# Nanobody against a UPF0033 domain-containing protein: substitutions at the interface

Target, UPF0033 domain-containing protein (possibly one domain of it): MAEANEELDVRGLNCPQPILRLRVGLKKIKPGQVLQVIATDPGSTRDIMTFCEQTDNTLLSSSQEAGNYIFFIQKD
Starting nanobody, the first reference: QVQLQESGGGLVQAGGSLRLSCAASGNDFSKSNDGWYRQAPGKEREFVAAITRSGRLRYADSVKGRFTISRDNAKNTVYLQMNSLKPEDTAVYYCASNSLAYWGQGTQVTVSS

This is the structural model for those sequences.
Amino acid sequence: MAEANEELDVRGLNCPQPILRLRVGLKKIKPGQVLQVIATDPGSTRDIMTFCEQTDNTLLSSSQEAGNYIFFIQKD
Amino acid sequence: QVQLQESGGGLVQAGGSLRLSCAASGNDFSKSNDGWYRQAPGKEREFVAAITRSGRLRYADSVKGRFTISRDNAKNTVYLQMNSLKPEDTAVYYCASNSLAYWGQGTQVTVSS
């Protein structure tokens, strides 16, 4: 598992806020760097998969731990 | 329904090469973000390589310079060329498509010293 260069905490936020914050968070890192995202909205997995497909960003991993959804996304 | 089928795994001596293939039905690899993952016994599944729909390539540090991901759109197939194989590359290798939405069943790669 690659370590993240930045972390984005969107727990407690619901659609569309996790995706809106993800767009902002990706601006804080350089192409090739990794952003870790932690969310509680169960729709985040599908929304993030769709986002990565549409924006050419790479979803490196998607997992769940203790009610949290954790994603690692490599910026295009 | 999207189905992914890996092939090309097997037993190989250290220093050798293998090419894995992932054929898809119900999906168009030219329009998806695809990748390879691996899982060794007792370890978590780990990222190996990815190719985005626009053709950008990503590699885990442990395989950079030795592994190459590619895609043949005419055959709707994604490949993983593995050179200079080491015993620590021993794992089940999985093909994933559409940003981890779909997964194959896996193919065993065993590298003997």
């Amino acid at each position: 598992m690659a370590e993240a260069n930045e972390e984005l905490d969107v727990r407690g936020l619901n659609c569309p806020q996790p995706i809106l914050r993800l767009r902002v968070g990706l601006k804080k890192i350089k192409p090739g760097q990794v952003l870790q995202v932690i969310a509680t909205d169960p729709g985040s997995t599908r929304d993030i998969m769709t986002f990565c497909e549409q924006t050419d960003n790479t979803l490196l991993s998607s997992s769940q731990e203790a009610g949290n959804y954790i994603f690692f996304i490599q910026k295009d | 329904q999207v189905q992914l089928q890996e092939s090309g795994g097997g037993l190989v001596q250290a220093g050798g090469s293998l090419r894995l293939s992932c054929a898809a039905s119900g999906n168009d690899f030219s329009k998806s973000n695809d990748g390879w993952y691996r899982q060794a016994p007792g370890k978590e599944r780990e990222f190996v390589a990815a190719i985005t729909r626009s053709g950008r390539l990503r590699y885990a540090d442990s395989v950079k310079g030795r592994f190459t991901i590619s895609r043949d759109n005419a055959k709707n197939t994604v490949y993983l060329q593995m050179n200079s194989l080491k015993p620590e590359d021993t794992a089940v290798y999985y093909c994933a498509s559409n940003s981890l939405a779909y997964w194959g069943q896996g193919t065993q790669v065993t590298v003997s010293s």

Every structure here is a computed model of target and binder together, and every binding outcome is a prediction from such models, not a measurement. Numbering is sequential along each chain, not an antibody scheme.

## The site

The nanobody sits on a target helix end (Met49 to Thr55), the loop after it (Asp56, Asn57), a strand (Thr58 to Ser63) and the chain's tail (Gln74 to Asp76). Glu53, Asp56 and Asp76 make much of this surface acidic.

In the starting model, binder Asn33 (CDR1) and Ser99 (CDR3) meet Glu53. Thr52, Arg53 and Ser54 (CDR2) line the helix end and loop, Arg56 and Arg58 (CDR2) reach Asp76, and Leu100 (CDR3) covers Leu59 and Ser61. Framework residues Tyr37 and Phe47 lie against the strand.

## p.Asn33Asp, p.Arg58Tyr, p.Asn98Ser, p.Ser99His

This mutant is expected to be a much weaker binder, so the reference is unchanged. In the reference, the Asn33 side chain hydrogen-bonds to the backbone of Cys52 and Asn57, Ser99 bonds to Glu53, and Arg58 forms a salt bridge with Asp76; Asn98 only grazes Glu53. The mutant's model settles on no credible placement. A likely contributor is charge: Asp33 adds a negative group beside Glu53, while Tyr58 gives up a positive one near Asp76.

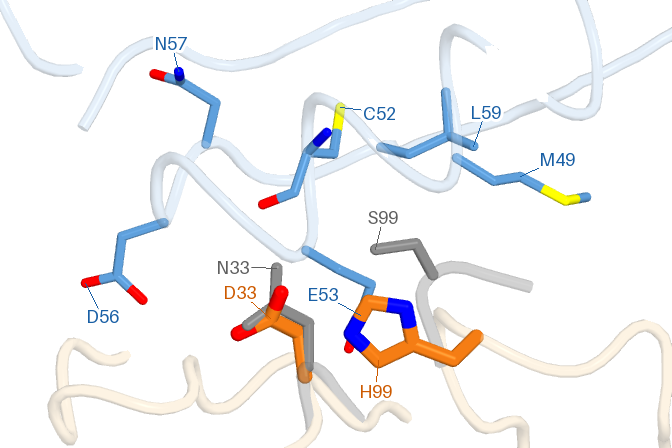
p.Asn33Asp and p.Ser99His laid onto the reference's pose, near target Met49, Glu53 and Asn57, with the old side chains gray, the new ones orange and the target's residues blue. Only one of the repeated predictions is pictured each time, with dashes for its possible hydrogen bonds; some don't hold up in repeat predictions, and the text doesn't count them.

## p.Asn33Glu, p.Ala50Thr, p.Asn98Arg, p.Leu100Phe

Again a much weaker binder is expected, and the reference stands. Ala50 (CDR2) has only a slight contact with Thr58, whereas Leu100 packs against Leu59 and Ser61. No reliable complex forms in the model, so the new side chains have no contacts to read. Glu33 would place a negative charge close to Glu53, which may hurt, but the four substitutions cannot be separated.

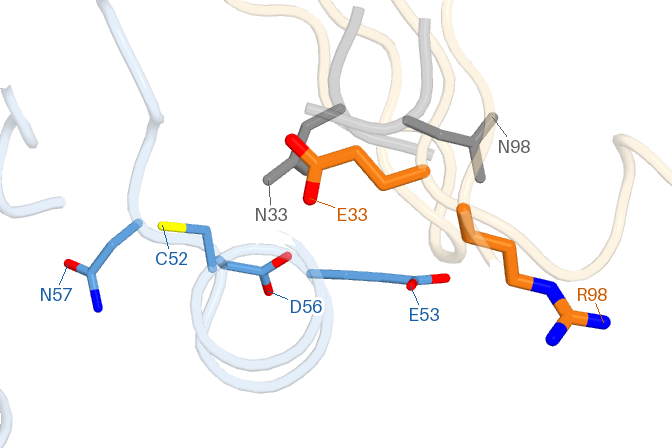
p.Asn33Glu and p.Asn98Arg, with target Cys52, Glu53, Asp56 and Asn57.

## p.Ser32Tyr, p.Asn33Arg

The double mutant is predicted to bind much more weakly, and it is not carried forward. Ser32 (CDR1) merely brushes Glu53; its neighbor Asn33 is the anchor. Both replacements are much bulkier, and the model finds no trustworthy pose. Arg33 has the charge that should suit Glu53, so size may be the problem here, at either position.

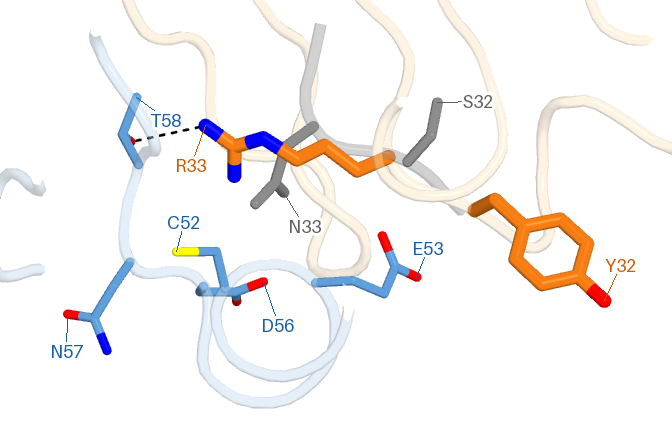
p.Asn33Arg and p.Ser32Tyr beside target Cys52, Glu53, Asp56, Asn57 and Thr58.

## p.Phe29Leu, p.Asn33Gln, p.Ser99Thr, p.Leu100Met

This mutant is expected to be a stronger binder and becomes the reference. Gln33 keeps its backbone bond to Glu53 and its side-chain bond to the Asn57 backbone, but loses the one to Cys52. Thr99 still bonds to Glu53 and now also reaches its backbone. Met100 covers the same Leu59 and Ser61, and residue 29 (CDR1) has no steady contact before or after. Elsewhere, Arg53 now packs on Glu53, while Tyr37 loses its contacts with Leu60 and Thr52 its bond to Asp56. With gains and losses this mixed, the contacts don't explain the improvement.

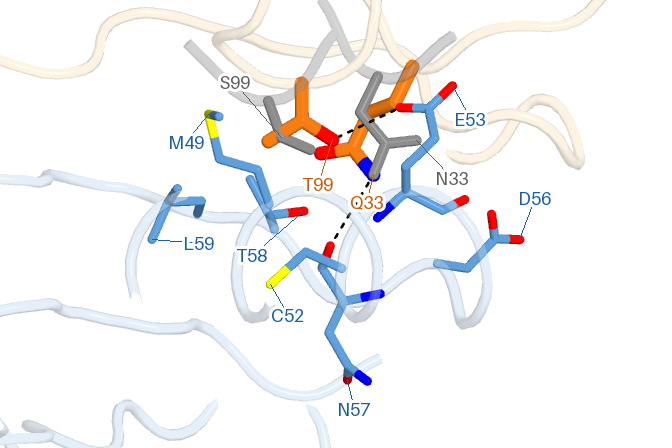
p.Ser99Thr and p.Asn33Gln, with target Met49, Cys52, Glu53, Asn57 and Leu59 among the residues drawn.

## p.Ala50Asp, p.Arg53Asn, p.Arg58Lys, p.Asn98Val

A much weaker binder is expected, and the reference holds. There, the Arg53 side chain bonds to the Glu53 backbone and packs on that residue, and its own backbone bonds to Asp56. Arg58 pairs with Asp76. The mutant has no dependable pose. Lys58 preserves the positive charge, so the loss of Arg53's charge and length is one plausible cause among the four changes.

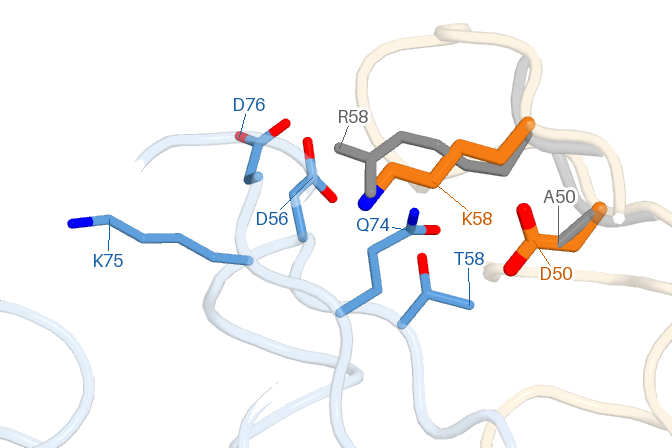
p.Arg58Lys and p.Ala50Asp laid onto the reference's pose, near target Asp56, Thr58, Gln74, Lys75 and Asp76.

## p.Ser32Gly, p.Thr52Val, p.Arg53Ile, p.Ser54Gly

Predicted binding drops sharply, making this a much weaker binder that leaves the reference in place. Thr52 packs on Asp56 in the reference, and Ser54 bonds to it through both backbone and side chain. The model cannot place the mutant with confidence. Val52 and Ile53 bring greasy side chains to an acidic, polar surface, which probably suits it poorly.

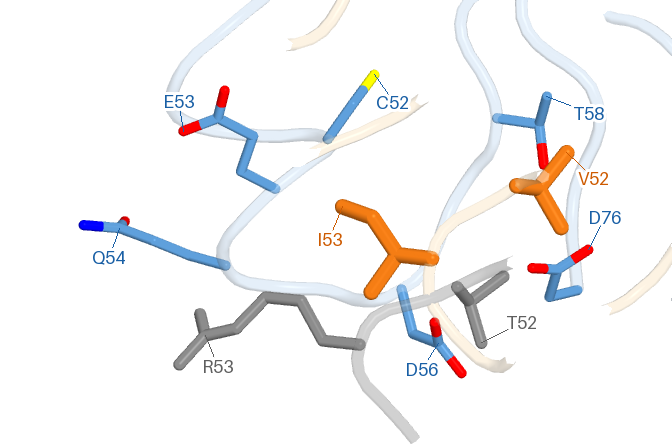
p.Arg53Ile and p.Thr52Val, with target Cys52, Glu53, Gln54, Asp56, Thr58 and Asp76.

## p.Ser32Lys, p.Asn98Gly

The double mutant is expected to be a stronger binder, and it replaces the reference. Both positions touch Glu53 only lightly, before and after. The visible gains lie in CDR2: Thr52 recovers its hydrogen bond to Asp56, and Arg53 adds packing on Gln54 and a bond to its backbone. Lys32 also brings a positive charge near Glu53, which may help, though Gly98 arrives with it.

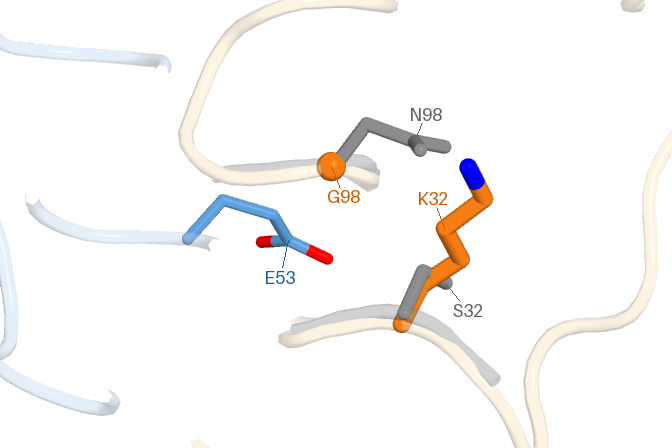
p.Ser32Lys and p.Asn98Gly, with target Glu53.

## p.Lys31Ala, p.Lys32Asn, p.Ser54Asn, p.Gly98Ser

This one is expected to be a much weaker binder, and the reference remains. The complex still forms in the model, but Asn54 keeps only a side-chain bond to Asp56, without the backbone bond Ser54 had. Thr52 loses its bond to Asp56, and Thr99 its packing on Met49 and Glu53. Residues 31, 32 and 98 still skim Glu53. Removing two positive charges from CDR1 beside that acidic residue is a probable part of the cost.

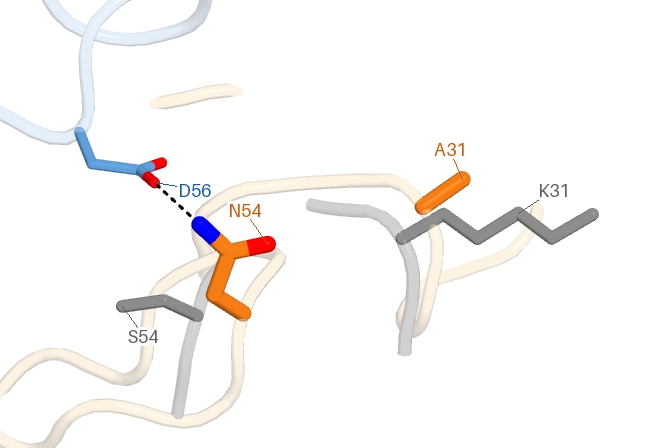
p.Ser54Asn and p.Lys31Ala, with target Asp56.

## p.Arg56Phe, p.Arg58Leu

The outcome is a much weaker predicted binder, with no change of reference. Arg56 and Arg58 each form a salt bridge with Asp76 at the target's tail. Phe and Leu can form neither, and the model no longer finds a convincing pose. Loss of this charge pairing is the likely reason, although the pair doesn't show which arginine matters more.

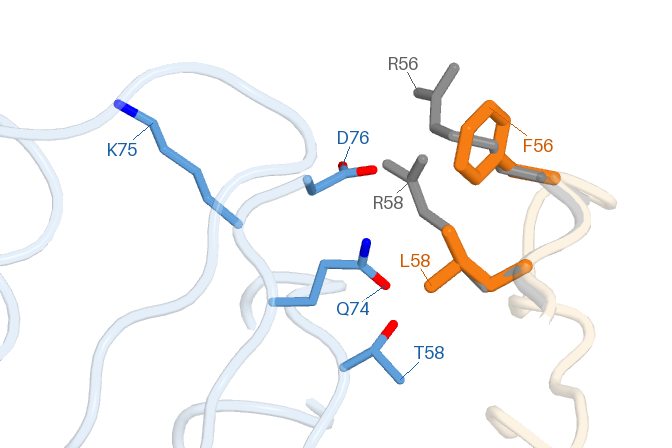
p.Arg58Leu and p.Arg56Phe laid onto the reference's pose, near target Thr58, Gln74, Lys75 and Asp76.

## p.Thr52Ser, p.Arg53Gln

This mutant is expected to be a weaker binder, by a plain but less drastic margin, and is set aside. Ser52 and Gln53 keep only marginal contact with Asp56. Gone are Thr52's bond to Asp56 and Arg53's bonds to the backbone of Glu53 and Gln54; unchanged Ser54 loses its bonds to Asp56 too. Gln is polar but shorter than Arg and uncharged, which may be why it cannot stand in.

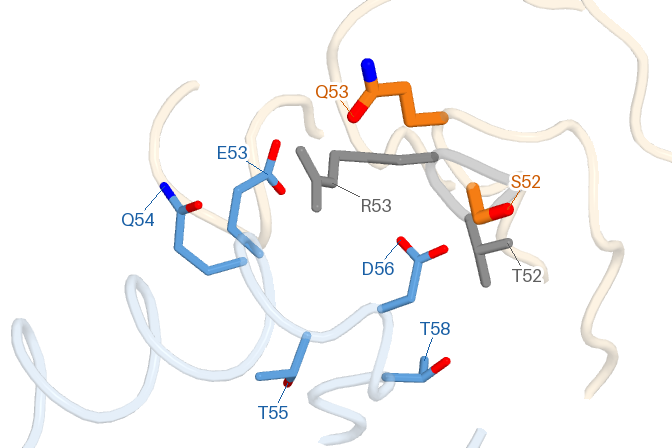
p.Arg53Gln and p.Thr52Ser, with target Glu53, Gln54, Thr55, Asp56 and Thr58.

## p.Asp34Asn, p.Ser54Gly

Here a stronger binder is expected, and the mutant becomes the reference. Gly54 gives up the side-chain bond to Asp56 but keeps the backbone one. Residue 34 (CDR1) has no steady contact either way. In CDR3, Ala101 gains packing on Met49 while Thr99 loses its packing on Glu53. These small shifts don't clearly account for the gain.

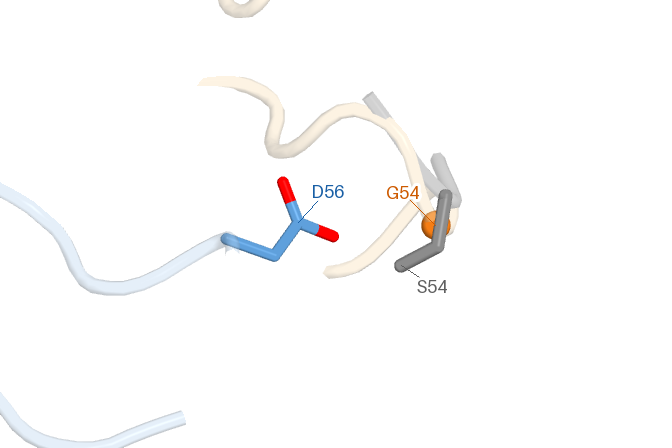
p.Ser54Gly, with target Asp56.

## p.Lys31Asp, p.Arg56Phe

A much weaker binder is predicted, so the reference stays put. The pose survives, but Phe56 scarcely meets Asp76, where Arg56 had a salt bridge; Arg58 packs on Asp76 instead. Gln33 loses its packing on Asp56, and Thr99 and Ala101 theirs on Met49. Both substitutions remove positive charge facing acidic residues, and Asp31 adds a negative one near Glu53, a likely penalty.

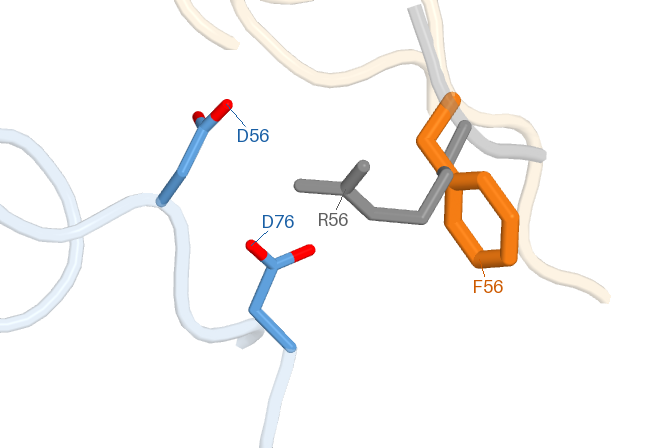
p.Arg56Phe, with target Asp56 and Asp76.

## p.Ala50Arg, p.Gly54Leu, p.Gly98Ile, p.Met100Ala

The quadruple mutant is expected to be a much weaker binder and goes no further. In the reference, Met100 packs across Met49, Leu59, Ser61 and Ser62, and the Gly54 backbone bonds to Asp56. The model offers no firm placement for the mutant. Ala100 is too small to cover what Met covers, one possible cause, but three bulkier residues arrive at the same time.

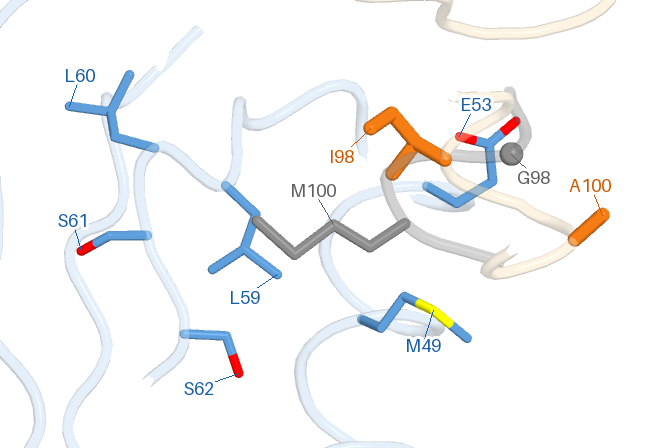
p.Met100Ala and p.Gly98Ile laid onto the reference's pose, near target Met49, Glu53, Leu59, Leu60, Ser61 and Ser62.

## p.Arg53Leu, p.Gly54Gln

Much weaker binding is expected, and the reference is kept. Arg53 had been bonding to the backbone of Glu53 and Gln54 and forming a salt bridge with Asp56; Leu53 only packs on Glu53. Gln54 packs on Asp56 but lacks Gly54's backbone bond. Gln33 also loses its bond to Cys52 and its packing on Glu53 and Asp56. Leu has neither charge nor polar groups in its side chain, so it probably cannot replace Arg here.

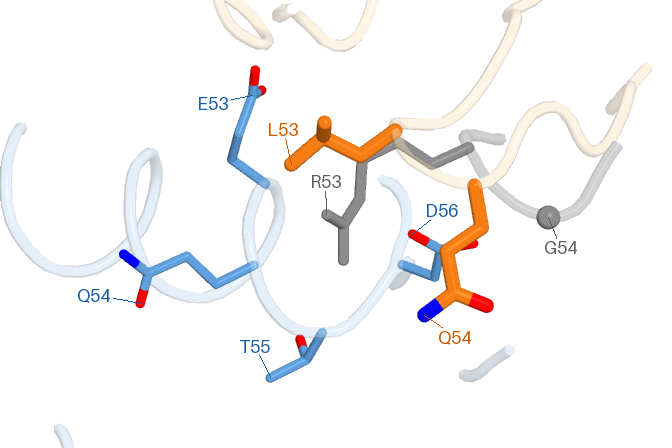
p.Arg53Leu and p.Gly54Gln, with target Glu53, Gln54, Thr55 and Asp56.

## p.Gln33Lys, p.Arg56Asn

This mutant is expected to be a much weaker binder and is not adopted. Lys33 does well on contacts: it keeps the bonds to Cys52, Asn57 and Glu53 and adds one to the Thr55 backbone, losing only packing on Asp56. Asn56, however, has no steady contact, and Thr52 lets go of Asp56. The missing salt bridge to Asp76 is the more likely cause, though Lys33 isn't cleared.

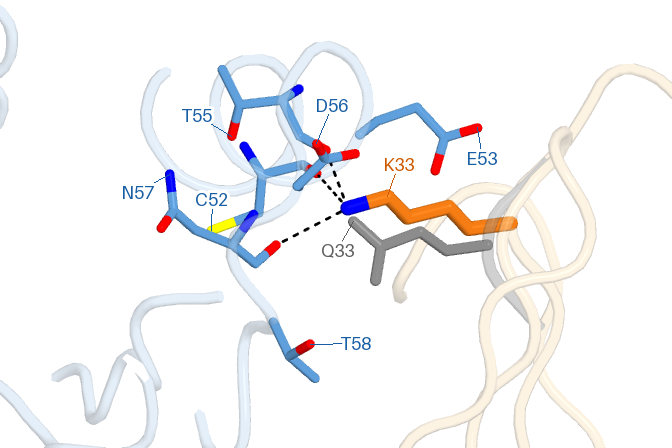
p.Gln33Lys, with target Cys52, Glu53, Thr55, Asp56, Asn57 and Thr58.

## p.Gln33Lys, p.Arg56Ser

Predicted to be a much weaker binder, this mutant also leaves the reference as it was. Lys33 makes the same contacts as in the previous mutant, and Ser56, small and uncharged, reaches nothing. Thr52 again loses Asp56, and Arg53 loses its bond to the Glu53 backbone. The loss of Arg56's charge again offers a reasonable explanation.

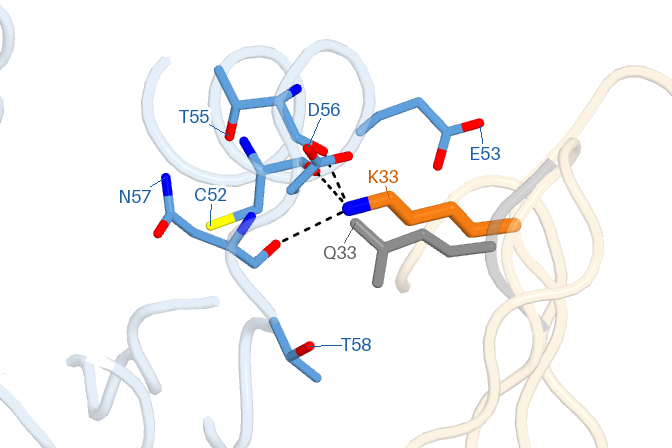
p.Gln33Lys, with target Cys52, Glu53, Thr55, Asp56, Asn57 and Thr58.

## The final design

The best design is the p.Asp34Asn, p.Ser54Gly mutant, with the substitutions it inherited. It is expected to be a much stronger binder than the starting nanobody.

Final nanobody: QVQLQESGGGLVQAGGSLRLSCAASGNDLSKKQNGWYRQAPGKEREFVAAITRGGRLRYADSVKGRFTISRDNAKNTVYLQMNSLKPEDTAVYYCASGTMAYWGQGTQVTVSS

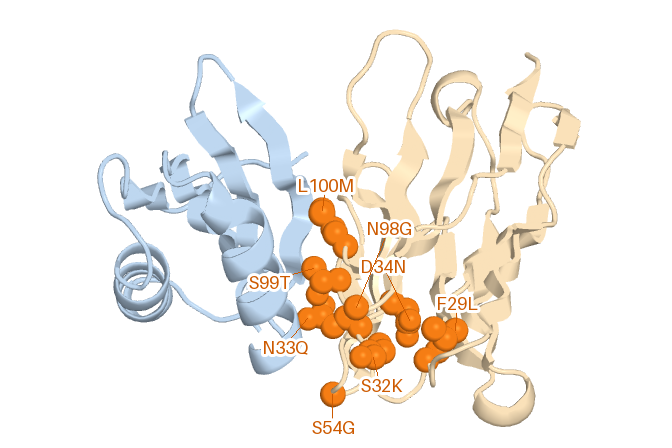
The whole final complex, with the target pale blue, the binder pale orange and the side chains that differ from the start shown as orange spheres.

## What this target wants from a binder

The predictions favor positive charge against the acidic surface. Arg53 spans Glu53, Gln54 and Asp56, and all four replacements tried (Asn, Ile, Gln, Leu) sit in weaker mutants. Arg56 and Arg58 hold Asp76; Phe, Asn or Ser at 56, and Tyr, Lys or Leu at 58, never appear in a better one. Since each came with other substitutions, these are strong hints rather than isolated effects. Lys31 and Lys32 seem worth keeping near Glu53.

At position 33, a neutral amide that bonds to the Cys52 and Asn57 backbone looks best, with Gln in the final design. Asp and Glu are best avoided beside Glu53; Arg fared badly too, and Lys is unresolved. Thr52 favors a small side chain that can both bond to and pack on Asp56. Position 54 appears to need its backbone bond to Asp56 more than a side chain, and Gly serves.

In CDR3, Thr99 pairs with Glu53, and a flexible, greasy Met100 covers Met49 and Leu59; Phe and Ala at 100 appear only in weaker mutants. Gly98 leaves room where bulk brought no benefit. Above all, the predictions advise against acidic residues near Glu53 and against trading the CDR2 arginines for neutral side chains.